Target, a bacterial type II toxin-antitoxin system RelE/ParE family toxin: MKLVFSPVAIEDLQRLYIFISERNPSSLKKAAKRLRQAFEILKEHPLIGYELDHLTGIRELLVPFGKGNYVIRYRAEKKRVSIAHLWHSREDREAKEA

Starting nanobody (VHH), numbered sequentially along the chain: QVQLQESGGGLVQAGGSLRLSCAASRSTISLYIVNWYRQPPGMQRELVATIDFDGSTNYADSVKGRFTISRDRARNTVYLQMNSLKPEDTGVYYCNANLGVDRDSPDADYWGQGTQVTVSS

Here is the predicted structure of the unmutated complex.
């Protein structure tokens, strides 16, 4: 099963890495590793995430990390997993508080 | 997305040294795992050295003790210092950067165009 990132998902990933680097640079390696493990799970078990919308096939996987979760929104397609968006729940809380 | 440009290749006699540079633009190099690969004439591309997010490094057995990968955050550049060069080190050297989440997706894996290193006996 192949993994494909949308342009928005790549931007999300870079934003997430900048967010982590600014707060705790030593955590970036661990964060990337946790995400890599989550993506391997999605490639092996593409239907593991919660189905948000039956018509579009959009699913969501929550991956614990630190005080919150990575949120991965994706679509399981015939021969690939397409990553649509990703963020950390702490990003949303901090953005709202700012 | 990140763009990579290698430089510093050339012709050198066996036992000599070269320093390759991989300059990044449009993104910060420390957000990536950075690799040097090489492709010897008529052979498959092979991994030479890696520098991870935290600066930790790893090397192919064939270059350990002779090559050193390093990162200069201020210059947004990764280097490969190559000492005690041998004719078998001849090849095109490629810089590669990835976000560390999947090696099979081209969307998260970026390559330079390569720089030629030729080591004469």
């Amino acid at each position: 099963m192949k993994l494909v990132f949308s342009p928005v998902a790549i931007e999300d990933l870079q934003r997430l890495y900048i967010f982590i680097s600014e707060r705790n640079p030593s955590s970036l390696k661990k964060a990337a590793k946790r995400l890599r493990q989550a993506f391997e799970i999605l490639k092996e078990h593409p239907l593991i995430g919660y189905e948000l919308d039956h018509l579009t096939g959009i699913r969501e996987l929550l991956v614990p990390f630190g005080k919150g979760n990575y949120v991965i929104r994706y679509r399981a397609e015939k021969k690939r997993v397409s990553i649509a968006h990703l963020w950390h729940s702490r990003e949303d809380r901090e953005a709202k508080e700012a | 997305q990140v763009q990579l440009q290698e430089s510093g290749g050339g012709l050198v006699q066996a036992g000599g040294s070269l320093r390759l540079s991989c300059a990044a633009s449009r993104s910060t190099i420390s957000l990536y795992i950075v690799n040097w690969y090489r492709q010897p004439p008529g052979m498959q591309r092979e991994l030479v050295a890696t520098i991870d997010f935290d600066g930790s490094t790893n090397y192919a057995d064939s270059v350990k003790g002779r090559f050193t990968i390093s990162r200069d955050r201020a210059r947004n550049t990764v280097y490969l210092q190559m000492n005690s060069l041998k004719p078998e080190d001849t090849g095109v050297y490629y810089c590669n950067a990835n976000l560390g989440v999947d090696r099979d997706s081209p969307d998260a894996d970026y390559w330079g165009q390569g720089t030629q290193v030729t080591v004469s006996s």

All structures here are computer models, and every effect on binding is predicted from their interfaces rather than measured.

## Candidate 1

What does V101L, in the nanobody's CDR3, do to binding?

Prediction: It is expected to impair binding greatly. V101 nestles among target F5, L13, L35 and F39. Leucine keeps three of these but loses L35, and binder D107 leaves F5, although binder Y110 gains a hydrogen bond to target Q14. This hydrophobic pocket seems to select for shape, favoring the compact, branched valine.

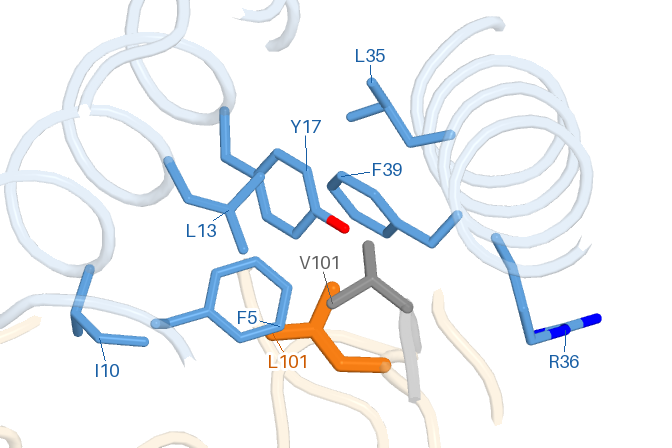
V101L among target F5, L13, L35 and F39, with the old side chain gray, the new one orange and target residues blue. These views use one predicted model apiece and draw its polar contacts as dashes; the text goes by what most predictions agree on, which may be fewer bonds.

## Candidate 2

How does V101D compare with the parent sequence, still the starting nanobody?

Prediction: It is a much poorer predicted binder, with no reliable bound structure. Aspartate is close to valine in size, but burying its charge among the target's nonpolar side chains would probably cost water contacts that nothing there replaces.

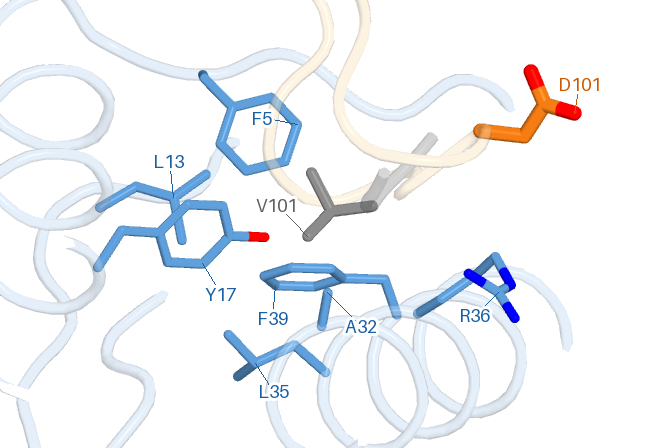
V101D overlaid on the parent's pose, near target F5, L13, L35 and F39.

## Candidate 3

What follows from D54T in CDR2?

Prediction: Modelled binding suffers badly, and the nanobody cannot be placed with confidence. In the parent sequence, D54 lies against target K29 and forms a salt bridge with it. Threonine is polar but neutral, which suggests that the negative charge matters.

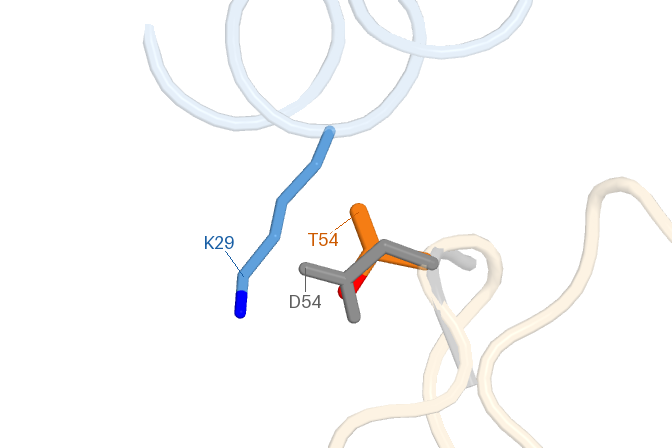
D54T superimposed on the parent's pose, beside target K29.

## Candidate 4

What is the effect of L99G in CDR3?

Prediction: The candidate is a far poorer predicted binder, and its position on the target is uncertain. L99 rests against target L13 and Y17, and its backbone hydrogen-bonds to Y17. Glycine removes the side chain that makes this packing and may also loosen the loop.

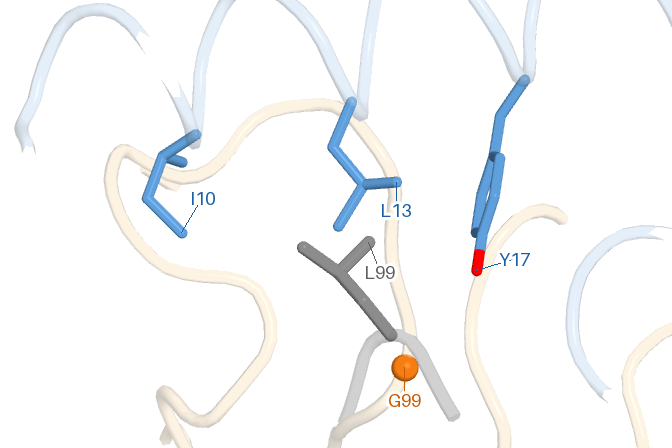
L99G laid onto the parent's pose, with target I10, L13 and Y17.

## Candidate 5

How does Y32S, in CDR1, fare?

Prediction: It is predicted to impair binding severely. Y32 hydrogen-bonds to target Q14, whereas S32 makes no lasting contact with the toxin. Both carry a hydroxyl, but serine is probably too short to deliver it across the gap.

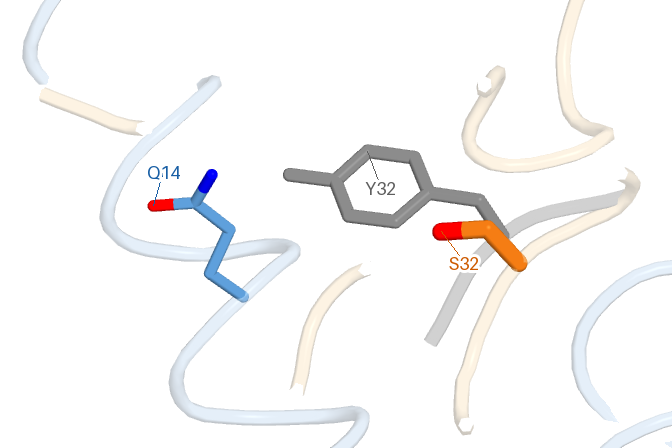
Y32S shown with target Q14.

## Candidate 6

Back in CDR3, what does V101K do?

Prediction: This is a much poorer predicted binder, for which no dependable pose emerges. Lysine is long and positively charged, a likely mismatch in both size and chemistry for the pocket formed by target F5, L13, L35 and F39.

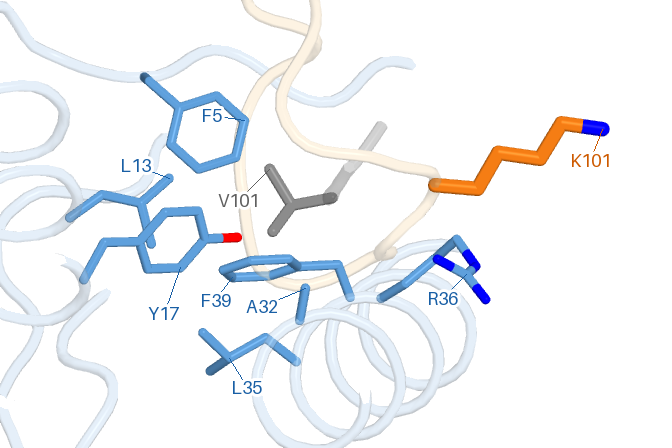
V101K overlaid on the parent's pose, near target F5, L13, L35 and F39.

## Candidate 7

How does the CDR2 mutation D54L affect binding?

Prediction: A large loss is predicted, and the modelled complex is unreliable. Leucine could lie along the hydrocarbon stem of target K29, but cannot pair with its charged tip as aspartate does. As with threonine, the missing salt bridge is a plausible cause.

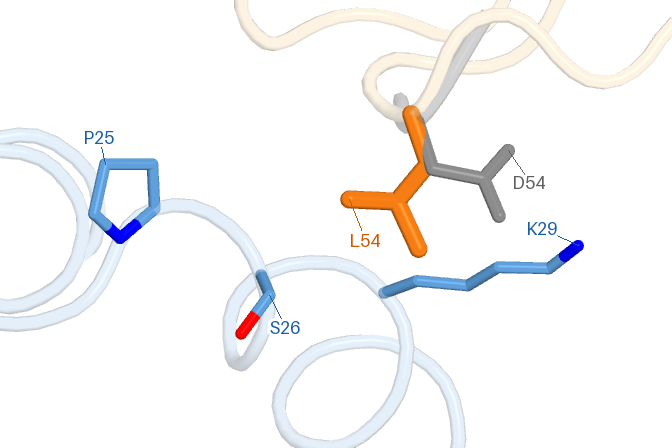
D54L placed on the parent's pose, with target P25, S26 and K29.

## Candidate 8

What happens with S105M in CDR3?

Prediction: It gives a poorer predicted binder. S105 hydrogen-bonds to the backbone of target L3 and touches F5, both on a β-strand. Methionine keeps only the F5 contact, and binder D107 also loses its packing and its hydrogen bond to the F5 backbone. The larger, nonpolar side chain may push this stretch of loop off the strand.

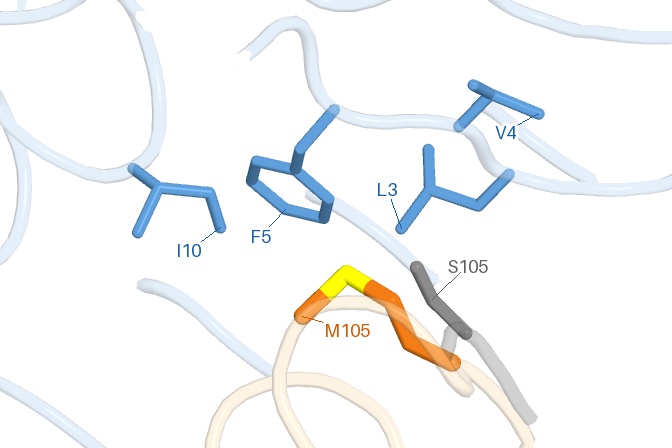
S105M beside target L3, V4, F5 and I10.

## Candidate 9

What is the result of V101E in CDR3?

Prediction: Binding is predicted to be greatly impaired, and no convincing complex is found. Glutamate reaches farther than aspartate, but would still bring a carboxylate into the hydrophobic site that valine fills. Neither sign of charge appears to be tolerated there.

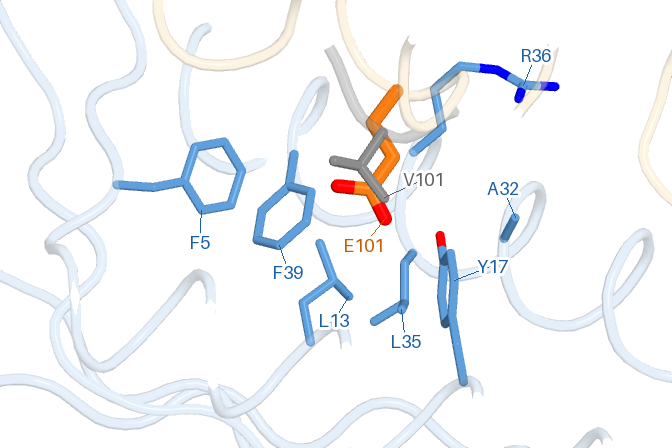
V101E superimposed on the parent's pose, near target F5, L13, L35 and F39.

## Candidate 10

And what of V101H at the same position?

Prediction: It too is a far poorer predicted binder, without a trustworthy pose. Histidine can be neutral, yet its ring is polar and wider than valine. Since even leucine fares badly, the target pocket probably demands a close fit as well as nonpolar character.

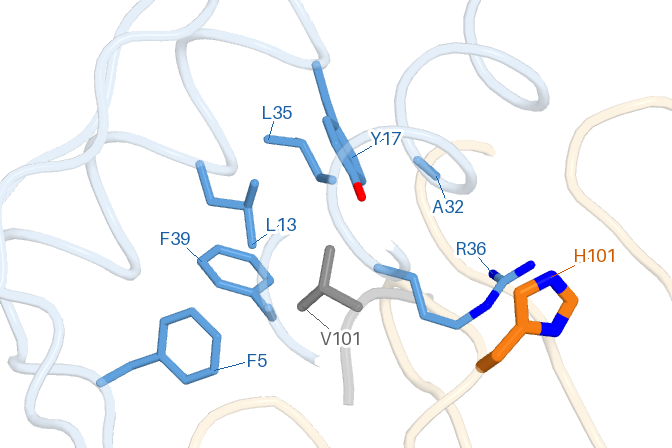
V101H laid onto the parent's pose, near target F5, L13, L35 and F39.

## Candidate 11

What does G100A do, one residue earlier in CDR3?

Prediction: It is predicted to impair binding. Both glycine and alanine hydrogen-bond to target R36 through their backbone, so the contacts do not explain the loss. The added methyl group might restrict a loop conformation that glycine adopts easily.

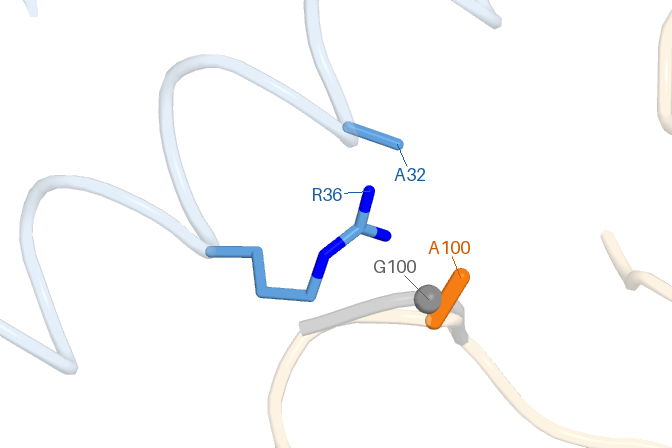
G100A with target A32 and R36.

## Candidate 12

How does F53L in CDR2 compare with the parent sequence?

Prediction: It is a poorer predicted binder. The F53 ring spans target Y17, L28, K29 and A32, while leucine reaches only L28 and K29. This helical surface apparently rewards the breadth of an aromatic ring.

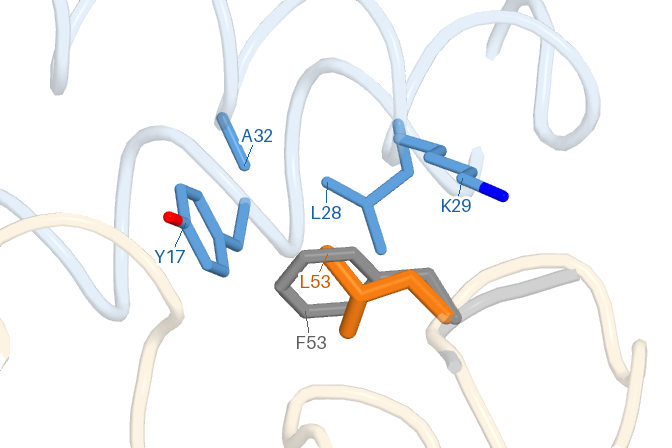
F53L among target Y17, L28, K29 and A32.

## Candidate 13

What is the effect of A108L in CDR3?

Prediction: It is predicted to improve binding, and this candidate becomes the parent sequence. Alanine and leucine both touch target F5, while binder D107 loses its packing against that ring. Leucine offers more nonpolar surface, but it reaches no new partner, so the contacts leave the gain unexplained.

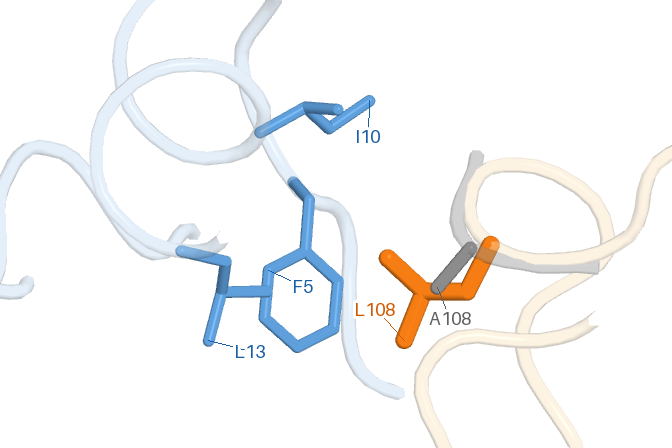
A108L near target F5, I10 and L13.

## Candidate 14

With L108 in place, what does S56R in CDR2 do?

Prediction: The result is a poorer predicted binder. S56 hydrogen-bonds to target K29, and arginine replaces that bond with a positive charge close to the lysine's own. Repulsion and the lost bond probably both contribute.

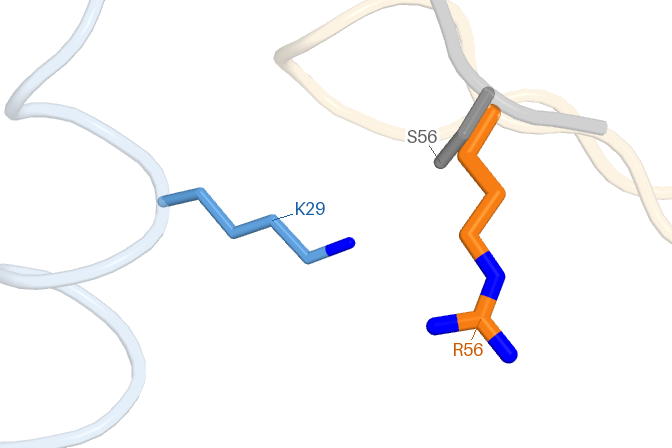
S56R beside target K29.

## Candidate 15

How does L99N in CDR3 fare?

Prediction: Modelled binding is impaired. In this parent sequence, L99 touches target L13, Q14 and Y17. Asparagine keeps L13, Y17 and the backbone hydrogen bond to Y17, but loses Q14. Taken with the glycine result, this suggests that the site favors a sizeable nonpolar side chain.

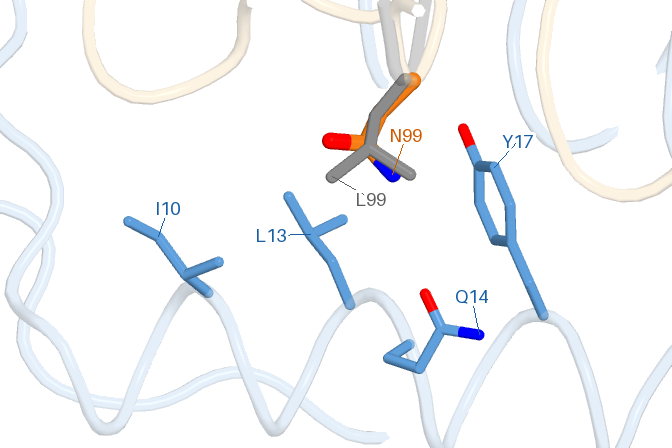
L99N with target I10, L13, Q14 and Y17.

## Candidate 16

What does D54L do now that the parent sequence carries A108L?

Prediction: It is again a much poorer predicted binder. This time the model shows leucine lying against target S26 and K29. The salt bridge is gone, as is the hydrogen bond from binder S56 to K29, and the added packing seems a poor substitute for them.

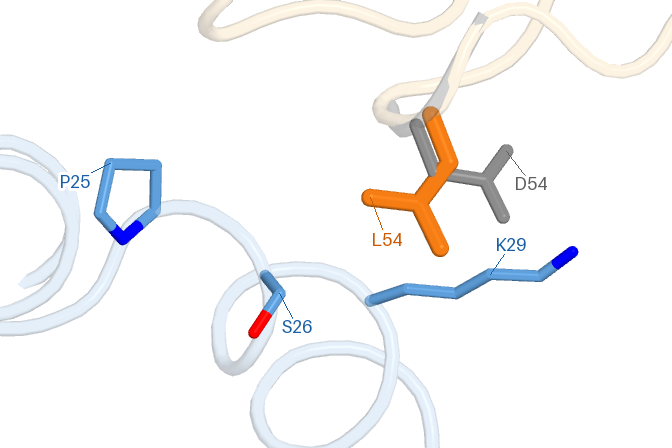
D54L near target P25, S26 and K29.

## Candidate 17

What follows from L108G in CDR3?

Prediction: Predicted binding is essentially unchanged, and the parent sequence keeps L108. Glycine gives up target F5 and only grazes I10. However, binder D107 now meets both F5 and I10, and S105 gains a hydrogen bond to the target L3 backbone. These neighbors may compensate, so bulk at position 108 does not appear essential.

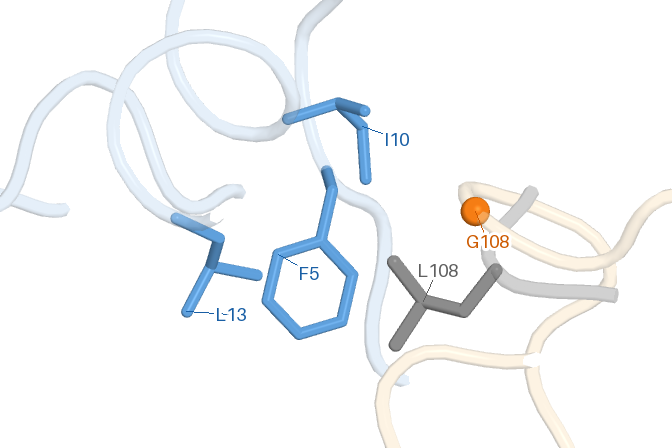
L108G near target F5, I10 and L13.

## Candidate 18

How does D107E, also in CDR3, affect binding?

Prediction: It yields a better predicted binder and is carried forward in the parent sequence. Glutamate keeps aspartate's hydrogen bond to the target F5 backbone and adds packing against F5 and I10. Elsewhere in the loop, D102 gains contact with target F5, L108 reaches I10, and S105 hydrogen-bonds to the L3 backbone. The extra methylene may let the loop settle more closely along the strand.

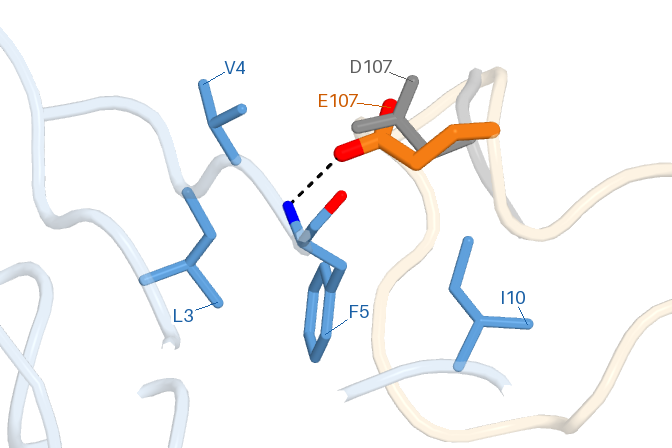
D107E beside target L3, V4, F5 and I10.

## Candidate 19

What does E107G do at that same position?

Prediction: It is predicted to impair binding, so E107 stays. Glycine loses the hydrogen bond and the packing at target F5, and merely brushes I10. Binder D102 also leaves F5, and D104 loses a salt bridge with target K43. The glutamate side chain thus seems to support contacts beyond its own.

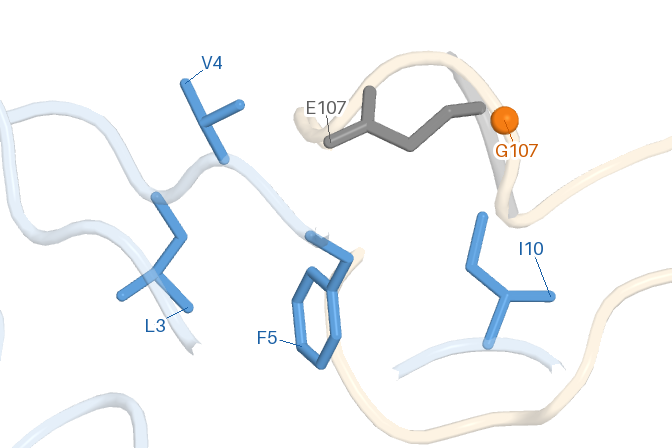
E107G beside target L3, V4, F5 and I10.

## What the predictions favor

The best design overall is D107E/A108L, a far better predicted binder than the starting nanobody, with a confidently modelled interface: QVQLQESGGGLVQAGGSLRLSCAASRSTISLYIVNWYRQPPGMQRELVATIDFDGSTNYADSVKGRFTISRDRARNTVYLQMNSLKPEDTGVYYCNANLGVDRDSPELDYWGQGTQVTVSS

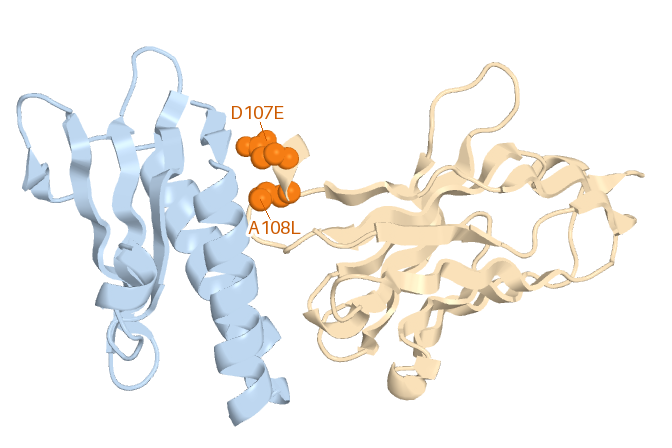
The final complex, with the target pale blue, the nanobody pale orange and the side chains at positions 107 and 108 as orange spheres.

The predictions favor a binder that matches the toxin's hydrophobic surfaces closely. Binder position 101 needs valine for the pocket of target F5, L13, L35 and F39, where leucine, histidine and charged residues all fare very badly. Position 99 prefers leucine against target L13 and Y17, with glycine beside it at 100, and position 53 prefers a broad aromatic ring across target Y17, L28, K29 and A32.

Polar partners need the appropriate charge and reach. Target K29 is served by binder D52, D54 and S56, and the models argue against removing the charge at 54 or adding a positive one at 56. Binder Y32 reaches target Q14, which serine cannot, while the acidic D102 and D104 pair with target K43.

Along the target strand bearing L3 and F5, the predictions favor a small hydrogen-bonding serine at binder position 105 and glutamate at 107, which both bonds to the backbone and lies against F5 and I10. Position 108 is more permissive: leucine improves on alanine, but glycine does about as well as leucine. The changes to avoid here are those that break the hydrogen bonds to the strand, such as methionine at 105 or glycine at 107.